The target was PilW, a type IV pilus biogenesis and stability protein from Plesiomonas, or possibly one domain of it.

Target sequence: MGLCAMRAGKTQEAEGYLIRALKHEPAKGSRLMLLADNELKSGNRAQAQFMLATYDRVLPPSADSLWMHIRLAKINNQYSALNQYGQQLAREYPQSQRYQQFLANEY

Starting nanobody (VHH) sequence: QLQLVESGGGLVQAGGSMRLSCAASGTISSLSMGWHRQAPGKQRELVAKIILFNPTYDDSVKGRFTISRDNTKNTVYLQMNSLKVEDTAVYYCAATEIFSDKPEYWGQGTQVTVSS

Here is the predicted structure of the unmutated complex.
Amino acid sequence: MGLCAMRAGKTQEAEGYLIRALKHEPAKGSRLMLLADNELKSGNRAQAQFMLATYDRVLPPSADSLWMHIRLAKINNQYSALNQYGQQLAREYPQSQRYQQFLANEY
Amino acid sequence: QLQLVESGGGLVQAGGSMRLSCAASGTISSLSMGWHRQAPGKQRELVAKIILFNPTYDDSVKGRFTISRDNTKNTVYLQMNSLKVEDTAVYYCAATEIFSDKPEYWGQGTQVTVSS
Repeated sequence: MGLCAMRAGKTQEAEGYLIRALKHEPAKGSRLMLLADNELKSGNRAQAQFMLATYDRVLPPSADSLWMHIRLAKINNQYSALNQYGQQLAREYPQSQRYQQFLANEY
Repeated sequence: QLQLVESGGGLVQAGGSMRLSCAASGTISSLSMGWHRQAPGKQRELVAKIILFNPTYDDSVKGRFTISRDNTKNTVYLQMNSLKVEDTAVYYCAATEIFSDKPEYWGQGTQVTVSS
């Protein structure tokens, strides 16, 4: 078994757990986005991306999940995606604190 | 109630290696696992943690220590290489629900003593 296959198996197990938890208790979505933000601040980009992708499979966009997309797009130098997520944040969550942070360039 | 039991500690010469094990009484695949240490007269500090599949390390041990987990054996490991006298401490295994703010389960600790 190669290293990539071993990682894929571990992420599949973790994904299954998170999906079941989010389906059972959707309010945990905001805590998952908090955890993803903390992972990103700690330099764990791949795990932050995994948490966000898992969130998106189960829950609709939120100000927090769009914020995570914006931050990851910035880190990954994906400026077209950054602009698109920023526009969505402005359109769908104009009263959110995350939009205020986006306007202040805190991403 | 999840129980954690550390083993593998002992006396080792500086520059040597040691592997700590943490056996859990139940399933750990959904938990964040970590190793903490407390040196005499010091506060307990995080050494390494593994959240889901990604490990992170305190700067003082990066490149020397490796955390790993075997979910089929409900066991977490800390491989410690290039040991220094300042690594002397009681090492504790800790577990946290992913959605919790702080570790909720602790082992009893295992002593690691690095002699010069």

The site was almost entirely helical, mixing nonpolar target residues such as L18, L32 and F50 with polar ones such as E13, R31, Q47 and the loop residue N44. Numbering is sequential along each chain and follows no antibody scheme. Every structure and every effect on binding came from a model's predictions, and none was measured. Each step edited the baseline, the best nanobody so far.

## Step 1: F to E at position 99

This edit put an acid in CDR3, where F99 had no known contacts because the starting design lacked a reliable pose. The variant underperformed in silico and was dropped, with no trustworthy structure to explain why.

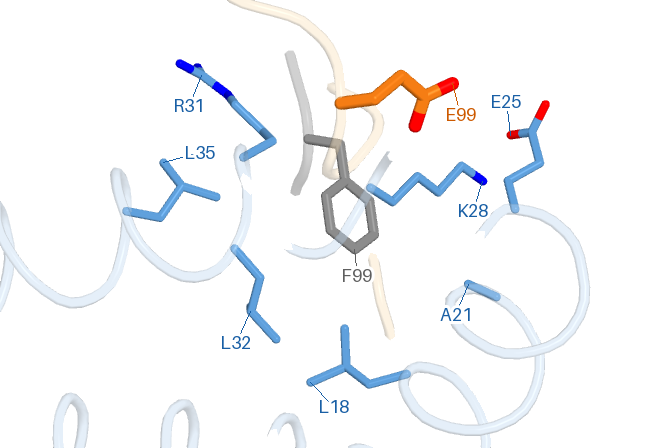
F to E at binder position 99, with the old side chain gray, the new one orange and target residues including L18, K28 and R31 blue. Only one of the repeated predictions is pictured each time, with dashes for its possible hydrogen bonds; only those that persist from model to model count as bonds in the text.

## Step 2: L to H at position 52

Histidine replaced L52 in CDR2, whose partners were also unknown. Computed binding went down, so leucine stayed. The pose remained uncertain.

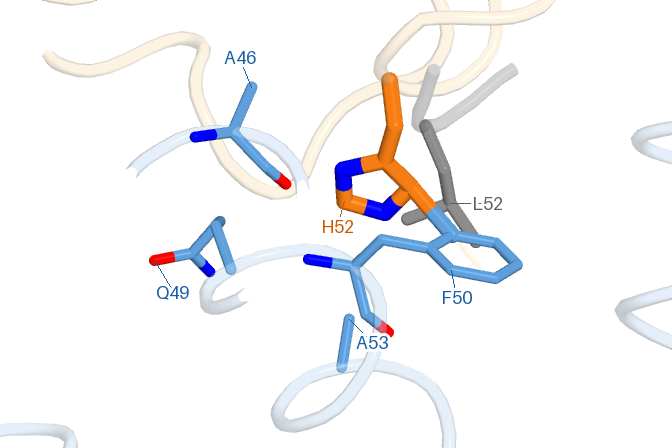
L to H at position 52, with target A46, Q49 and F50 and the old binder overlaid on the new pose.

## Step 3: T to S at position 56

This edit removed a methyl group from T56 in CDR2, which had no established contacts. The predicted effect was neutral, and the baseline stood. Neither version could be placed reliably.

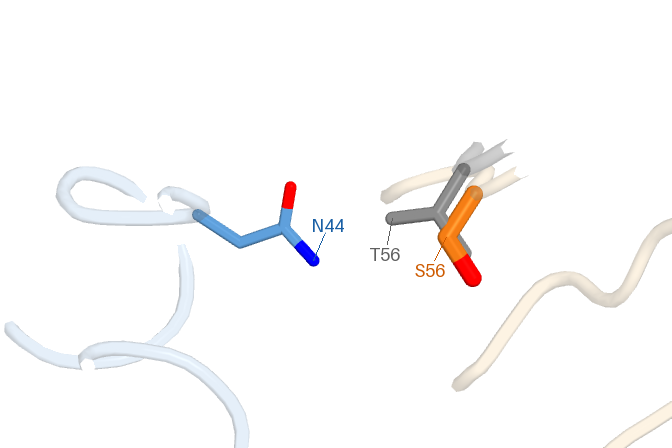
T to S at position 56, with target N44.

## Step 4: D to E at position 101

Glutamate lengthened D101 in CDR3, another residue without known partners. Computed binding held steady, and the edit was not kept. The pose was still unresolved.

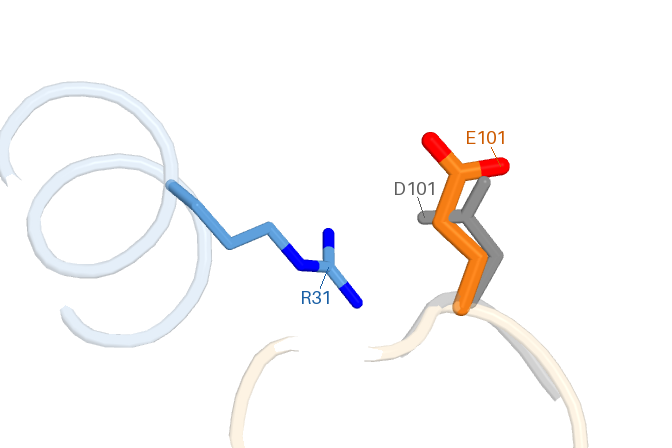
D to E at position 101, with target R31.

## Step 5: F to Y at position 99

Tyrosine added a hydroxyl to the still unplaced F99. This was predicted to impair binding and was discarded. No dependable contacts emerged, though both edits here had added polarity, a possible cause.

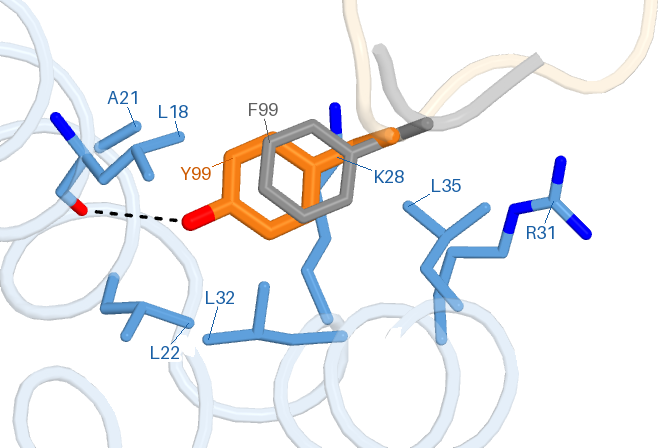
F to Y at position 99, with target L18, A21 and L32.

## Step 6: F to P at position 53

Proline replaced F53 in CDR2, whose contacts were undetermined. The predicted effect was negative, so phenylalanine stayed. Losing the aromatic ring or constraining the backbone may have mattered, but the pose was too uncertain to tell.

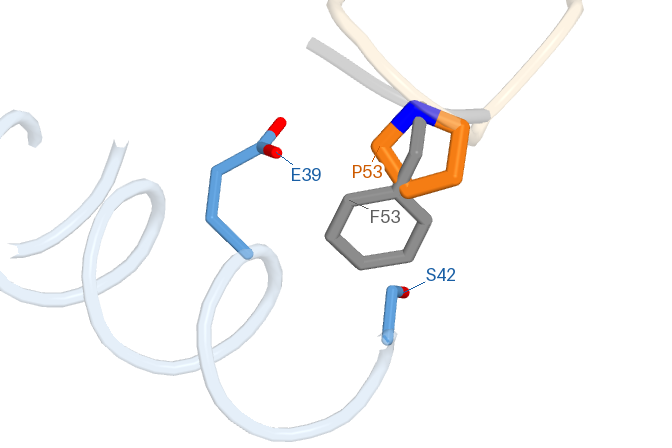
F to P at position 53, with target E39 and S42 and the old binder overlaid on the new pose.

## Step 7: L to I at position 52

This edit moved the branch of L52, still without defined contacts, closer to the backbone. The variant outperformed the start in silico and became the baseline.

A reliable pose now appeared, with I52 against target T11, Q47 and F50 and a backbone hydrogen bond to Q47. Isoleucine is nonpolar, unlike histidine, and restricts the backbone more than leucine, so it may have settled CDR2 into a shape that fitted this patch.

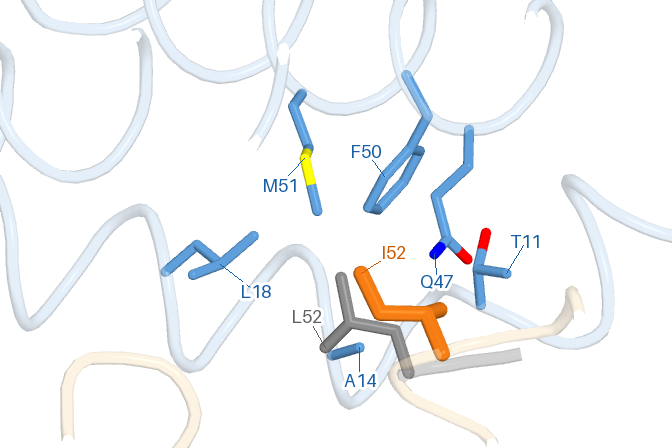
L to I at position 52, with target T11, Q47 and F50.

## Step 8: S to F at position 29

Phenylalanine replaced S29 in CDR1, which touched target E13 and hydrogen bonded to it. Computed binding fell, and serine was retained. The pose became uncertain, plausibly because the bulky ring could not donate a hydrogen bond to the acid.

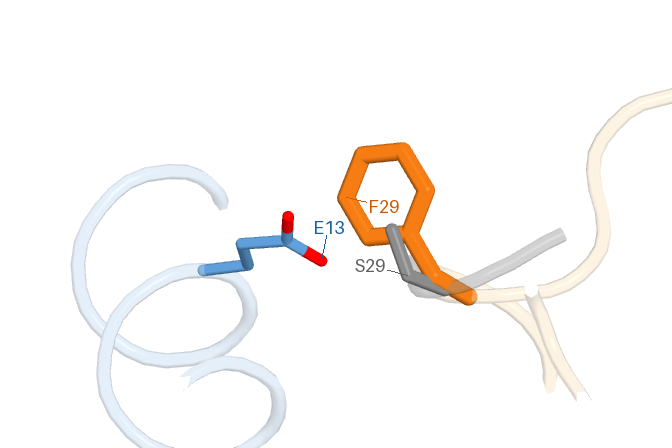
S to F at position 29, with target E13.

## Step 9: F to D at position 53

Aspartate replaced F53, which lay against target R7, T11, A46, Q47 and F50, with a backbone hydrogen bond to Q47. The predicted effect was strongly negative, and the edit was dropped. No reliable pose remained. A small acid probably could not replace the ring's broad packing, even with R7 nearby.

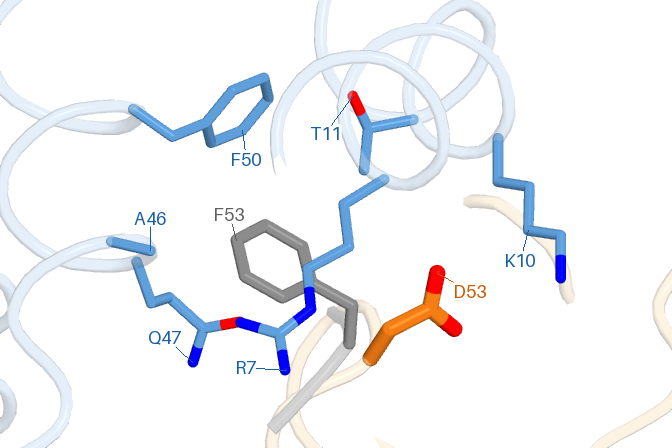
F to D at position 53, overlaid on the baseline pose, with target R7, Q47 and F50.

## Step 10: F to R at position 99

Arginine replaced F99, which contacted target Y17, L18, A21, K28 and L32 and shared a backbone hydrogen bond with R31. Computed binding went down sharply, so the baseline stood. The variant could not be placed confidently. Its charge likely suited neither the nonpolar patch nor the neighbouring K28 and R31.

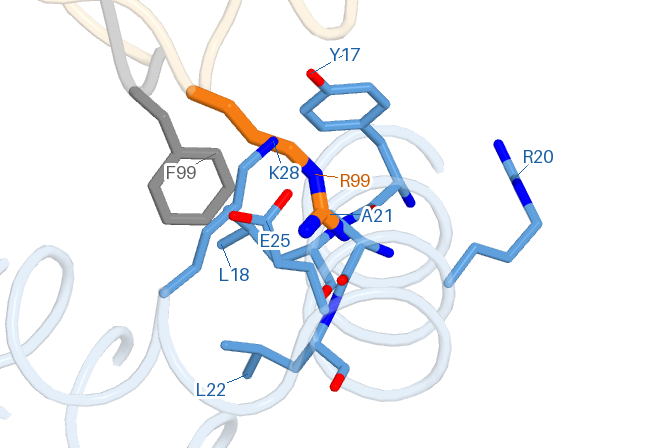
F to R at position 99, overlaid on the baseline pose, with target Y17, L18 and K28.

## Step 11: F to E at position 99

Glutamate was tried on the current baseline, where F99 covered the patch around target L18 and L32. It underperformed by a wide margin in silico and was discarded. The pose again became unreliable. Since both charges fared poorly, nonpolar contact probably mattered more than pairing with target K28 or R31.

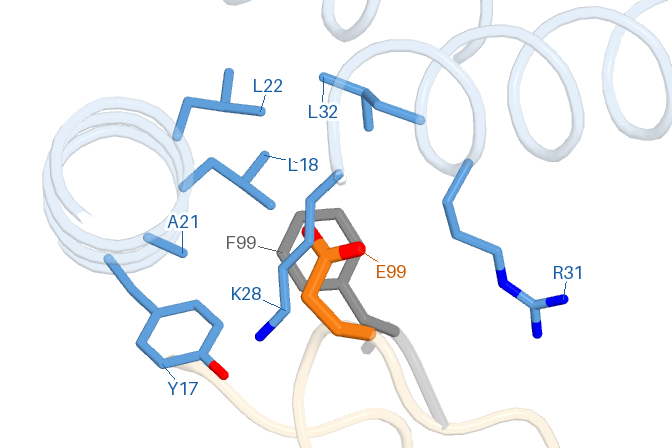
F to E at position 99, overlaid on the baseline pose, with target L18, K28, R31 and L32.

## Step 12: S to Y at position 30

Tyrosine replaced S30 in CDR1, which rested against target Y17. Predicted binding was essentially unchanged, and serine stayed. Y30 reached target A14 as well as Y17, and binder N54 gained a hydrogen bond to target N44, but binder I52 lost its packing against T11 and Q47. These shifts may have cancelled out.

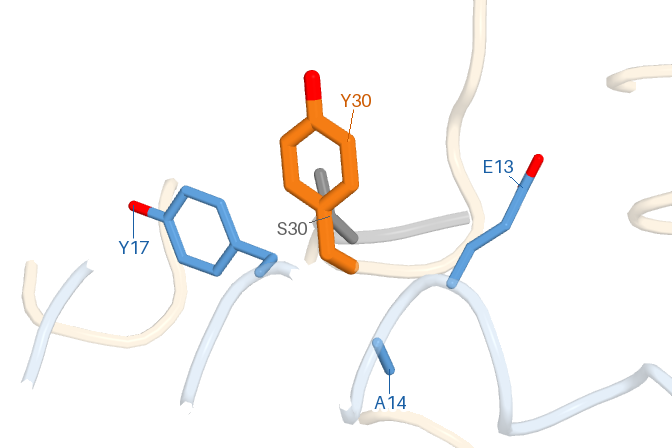
S to Y at position 30, with target E13, A14 and Y17.

## Step 13: S to M at position 30

Methionine took the place of S30 beside target Y17. The edit was predicted to impair binding and was not kept. With the pose uncertain, contacts offered no explanation, and size alone seemed an unlikely cause because tyrosine had been tolerated.

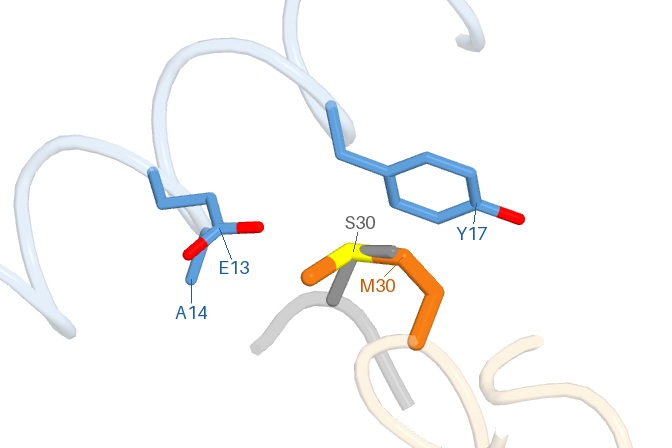
S to M at position 30, with target E13, A14 and Y17.

## Step 14: F to Y at position 53

This edit added a hydroxyl to F53, seated among target R7, T11, A46, Q47 and F50. Computed binding dropped steeply, and phenylalanine was retained. No dependable pose survived, suggesting that the hydroxyl lacked room or a hydrogen bonding partner. Together with proline and aspartate, this pointed to a need for a snug, nonpolar ring.

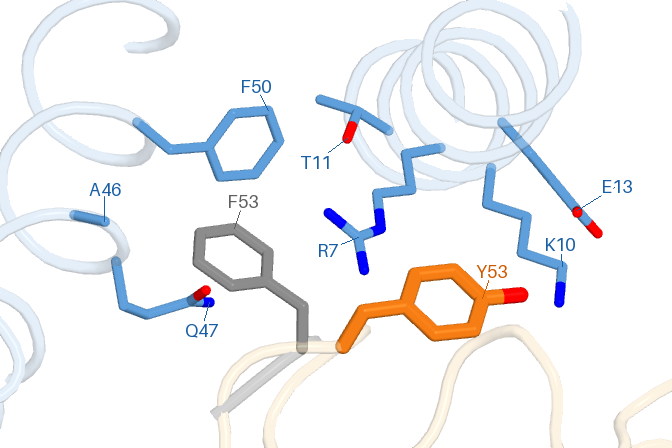
F to Y at position 53, with target R7, T11, Q47 and F50.

## Step 15: N to S at position 54

Serine shortened N54 in CDR2, which touched target N44 and Q47 and had a backbone hydrogen bond with Q47. The predicted effect was positive, and the edit joined the baseline.

S54 kept those contacts. Target N44 gained a backbone hydrogen bond with binder P55 and a hydrogen bond with binder T56, while I52 traded packing against target Q47 for A14. The smaller side chain may have let CDR2 sit more comfortably against the target's loop.

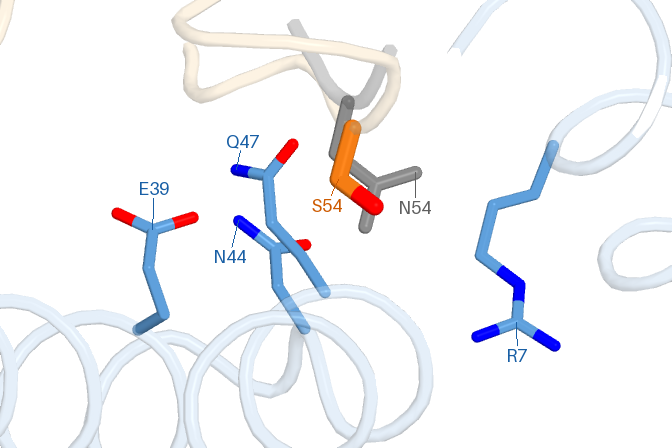
N to S at position 54, with target N44 and Q47.

## Step 16: F to L at position 99

Leucine replaced F99, which by then touched target Y17, L18, A21, K28, R31 and L32. Computed binding went up, and the edit was carried forward.

L99 gave up Y17 and A21 but kept the other contacts and the backbone hydrogen bond with R31. Given the results for glutamate, arginine and tyrosine, a compact nonpolar side chain seemed to fit best against the target's leucines, even while touching less.

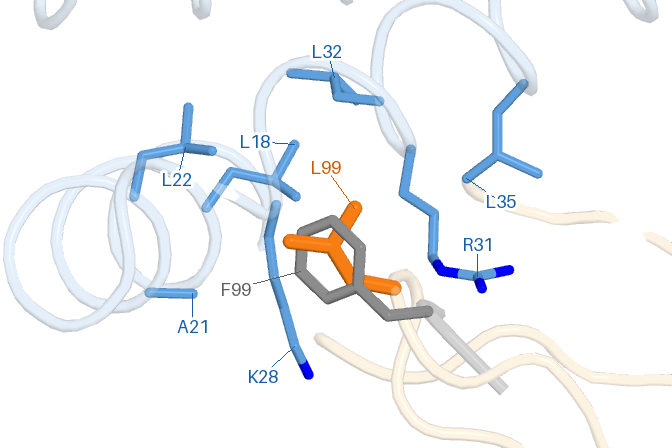
F to L at position 99, with target L18, K28, R31 and L32.

## Step 17: P to G at position 55

Glycine replaced P55 in CDR2, whose contact was a backbone hydrogen bond with target N44. This was predicted to improve binding and entered the baseline. G55 kept that bond, while binder T56 lost its own to N44. The contacts did not explain the gain, though a freer backbone may have relieved strain in the turn.

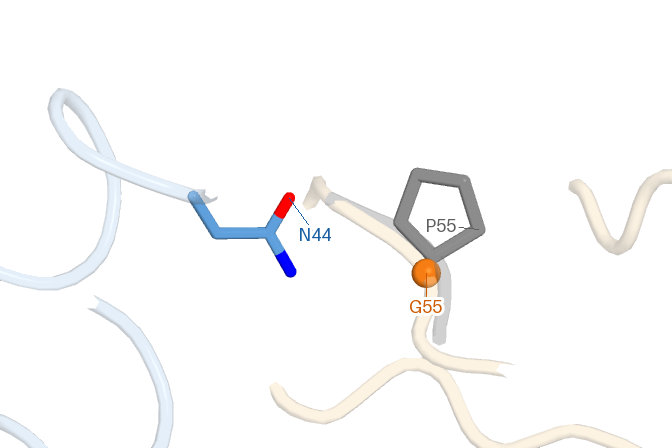
P to G at position 55, with target N44.

## Step 18: D to P at position 101

Proline replaced D101, which only grazed target R31. The variant roughly matched the baseline in silico and was not adopted. P101 was just as marginal a contact, which probably explained why neither edit here mattered.

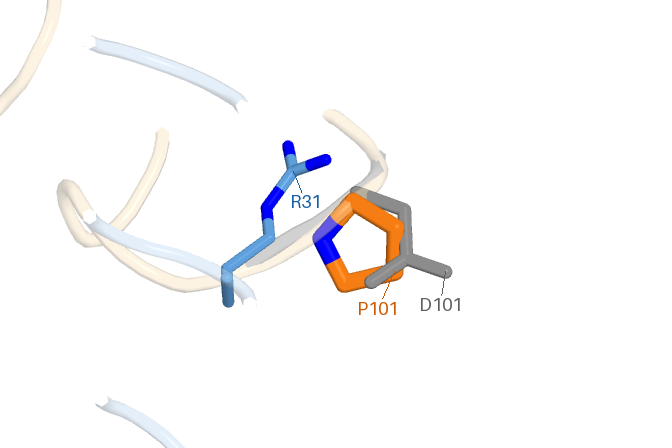
D to P at position 101, with target R31.

## The resulting design

The best design came from step 17 and combined L to I at position 52, N to S at position 54, P to G at position 55 and F to L at position 99. It far outperformed the start in silico, with a confidently predicted interface.

Final sequence: QLQLVESGGGLVQAGGSMRLSCAASGTISSLSMGWHRQAPGKQRELVAKIIIFSGTYDDSVKGRFTISRDNTKNTVYLQMNSLKVEDTAVYYCAATEILSDKPEYWGQGTQVTVSS

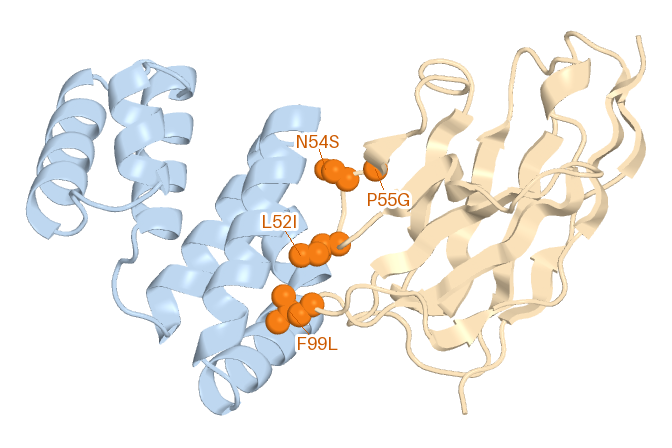
The whole final complex, with the target pale blue, the binder pale orange and side chains that differ from the start as orange spheres.

## What the predictions favored

CDR2 carried one part of the interface, around target T11, Q47 and F50. The predictions favored nonpolar, beta-branched isoleucine at binder position 52 and phenylalanine at 53, followed by a small serine at 54 and a flexible glycine at 55, with backbone hydrogen bonds to target Q47 and N44.

CDR3 carried the other main part, where leucine at binder position 99 best suited the patch around target L18 and L32. In CDR1, serine at 29 supplied a hydrogen bond to target E13, and serine sufficed at 30. Binder I51, E97, I98 and S100 also made contacts, but their preferences went untested.

The predictions argued against either charge or tyrosine at 99, against proline, aspartate or tyrosine at 53, and against histidine at 52, phenylalanine at 29 and methionine at 30. The largest predicted losses came from adding charge or polarity at the nonpolar anchors, positions 53 and 99.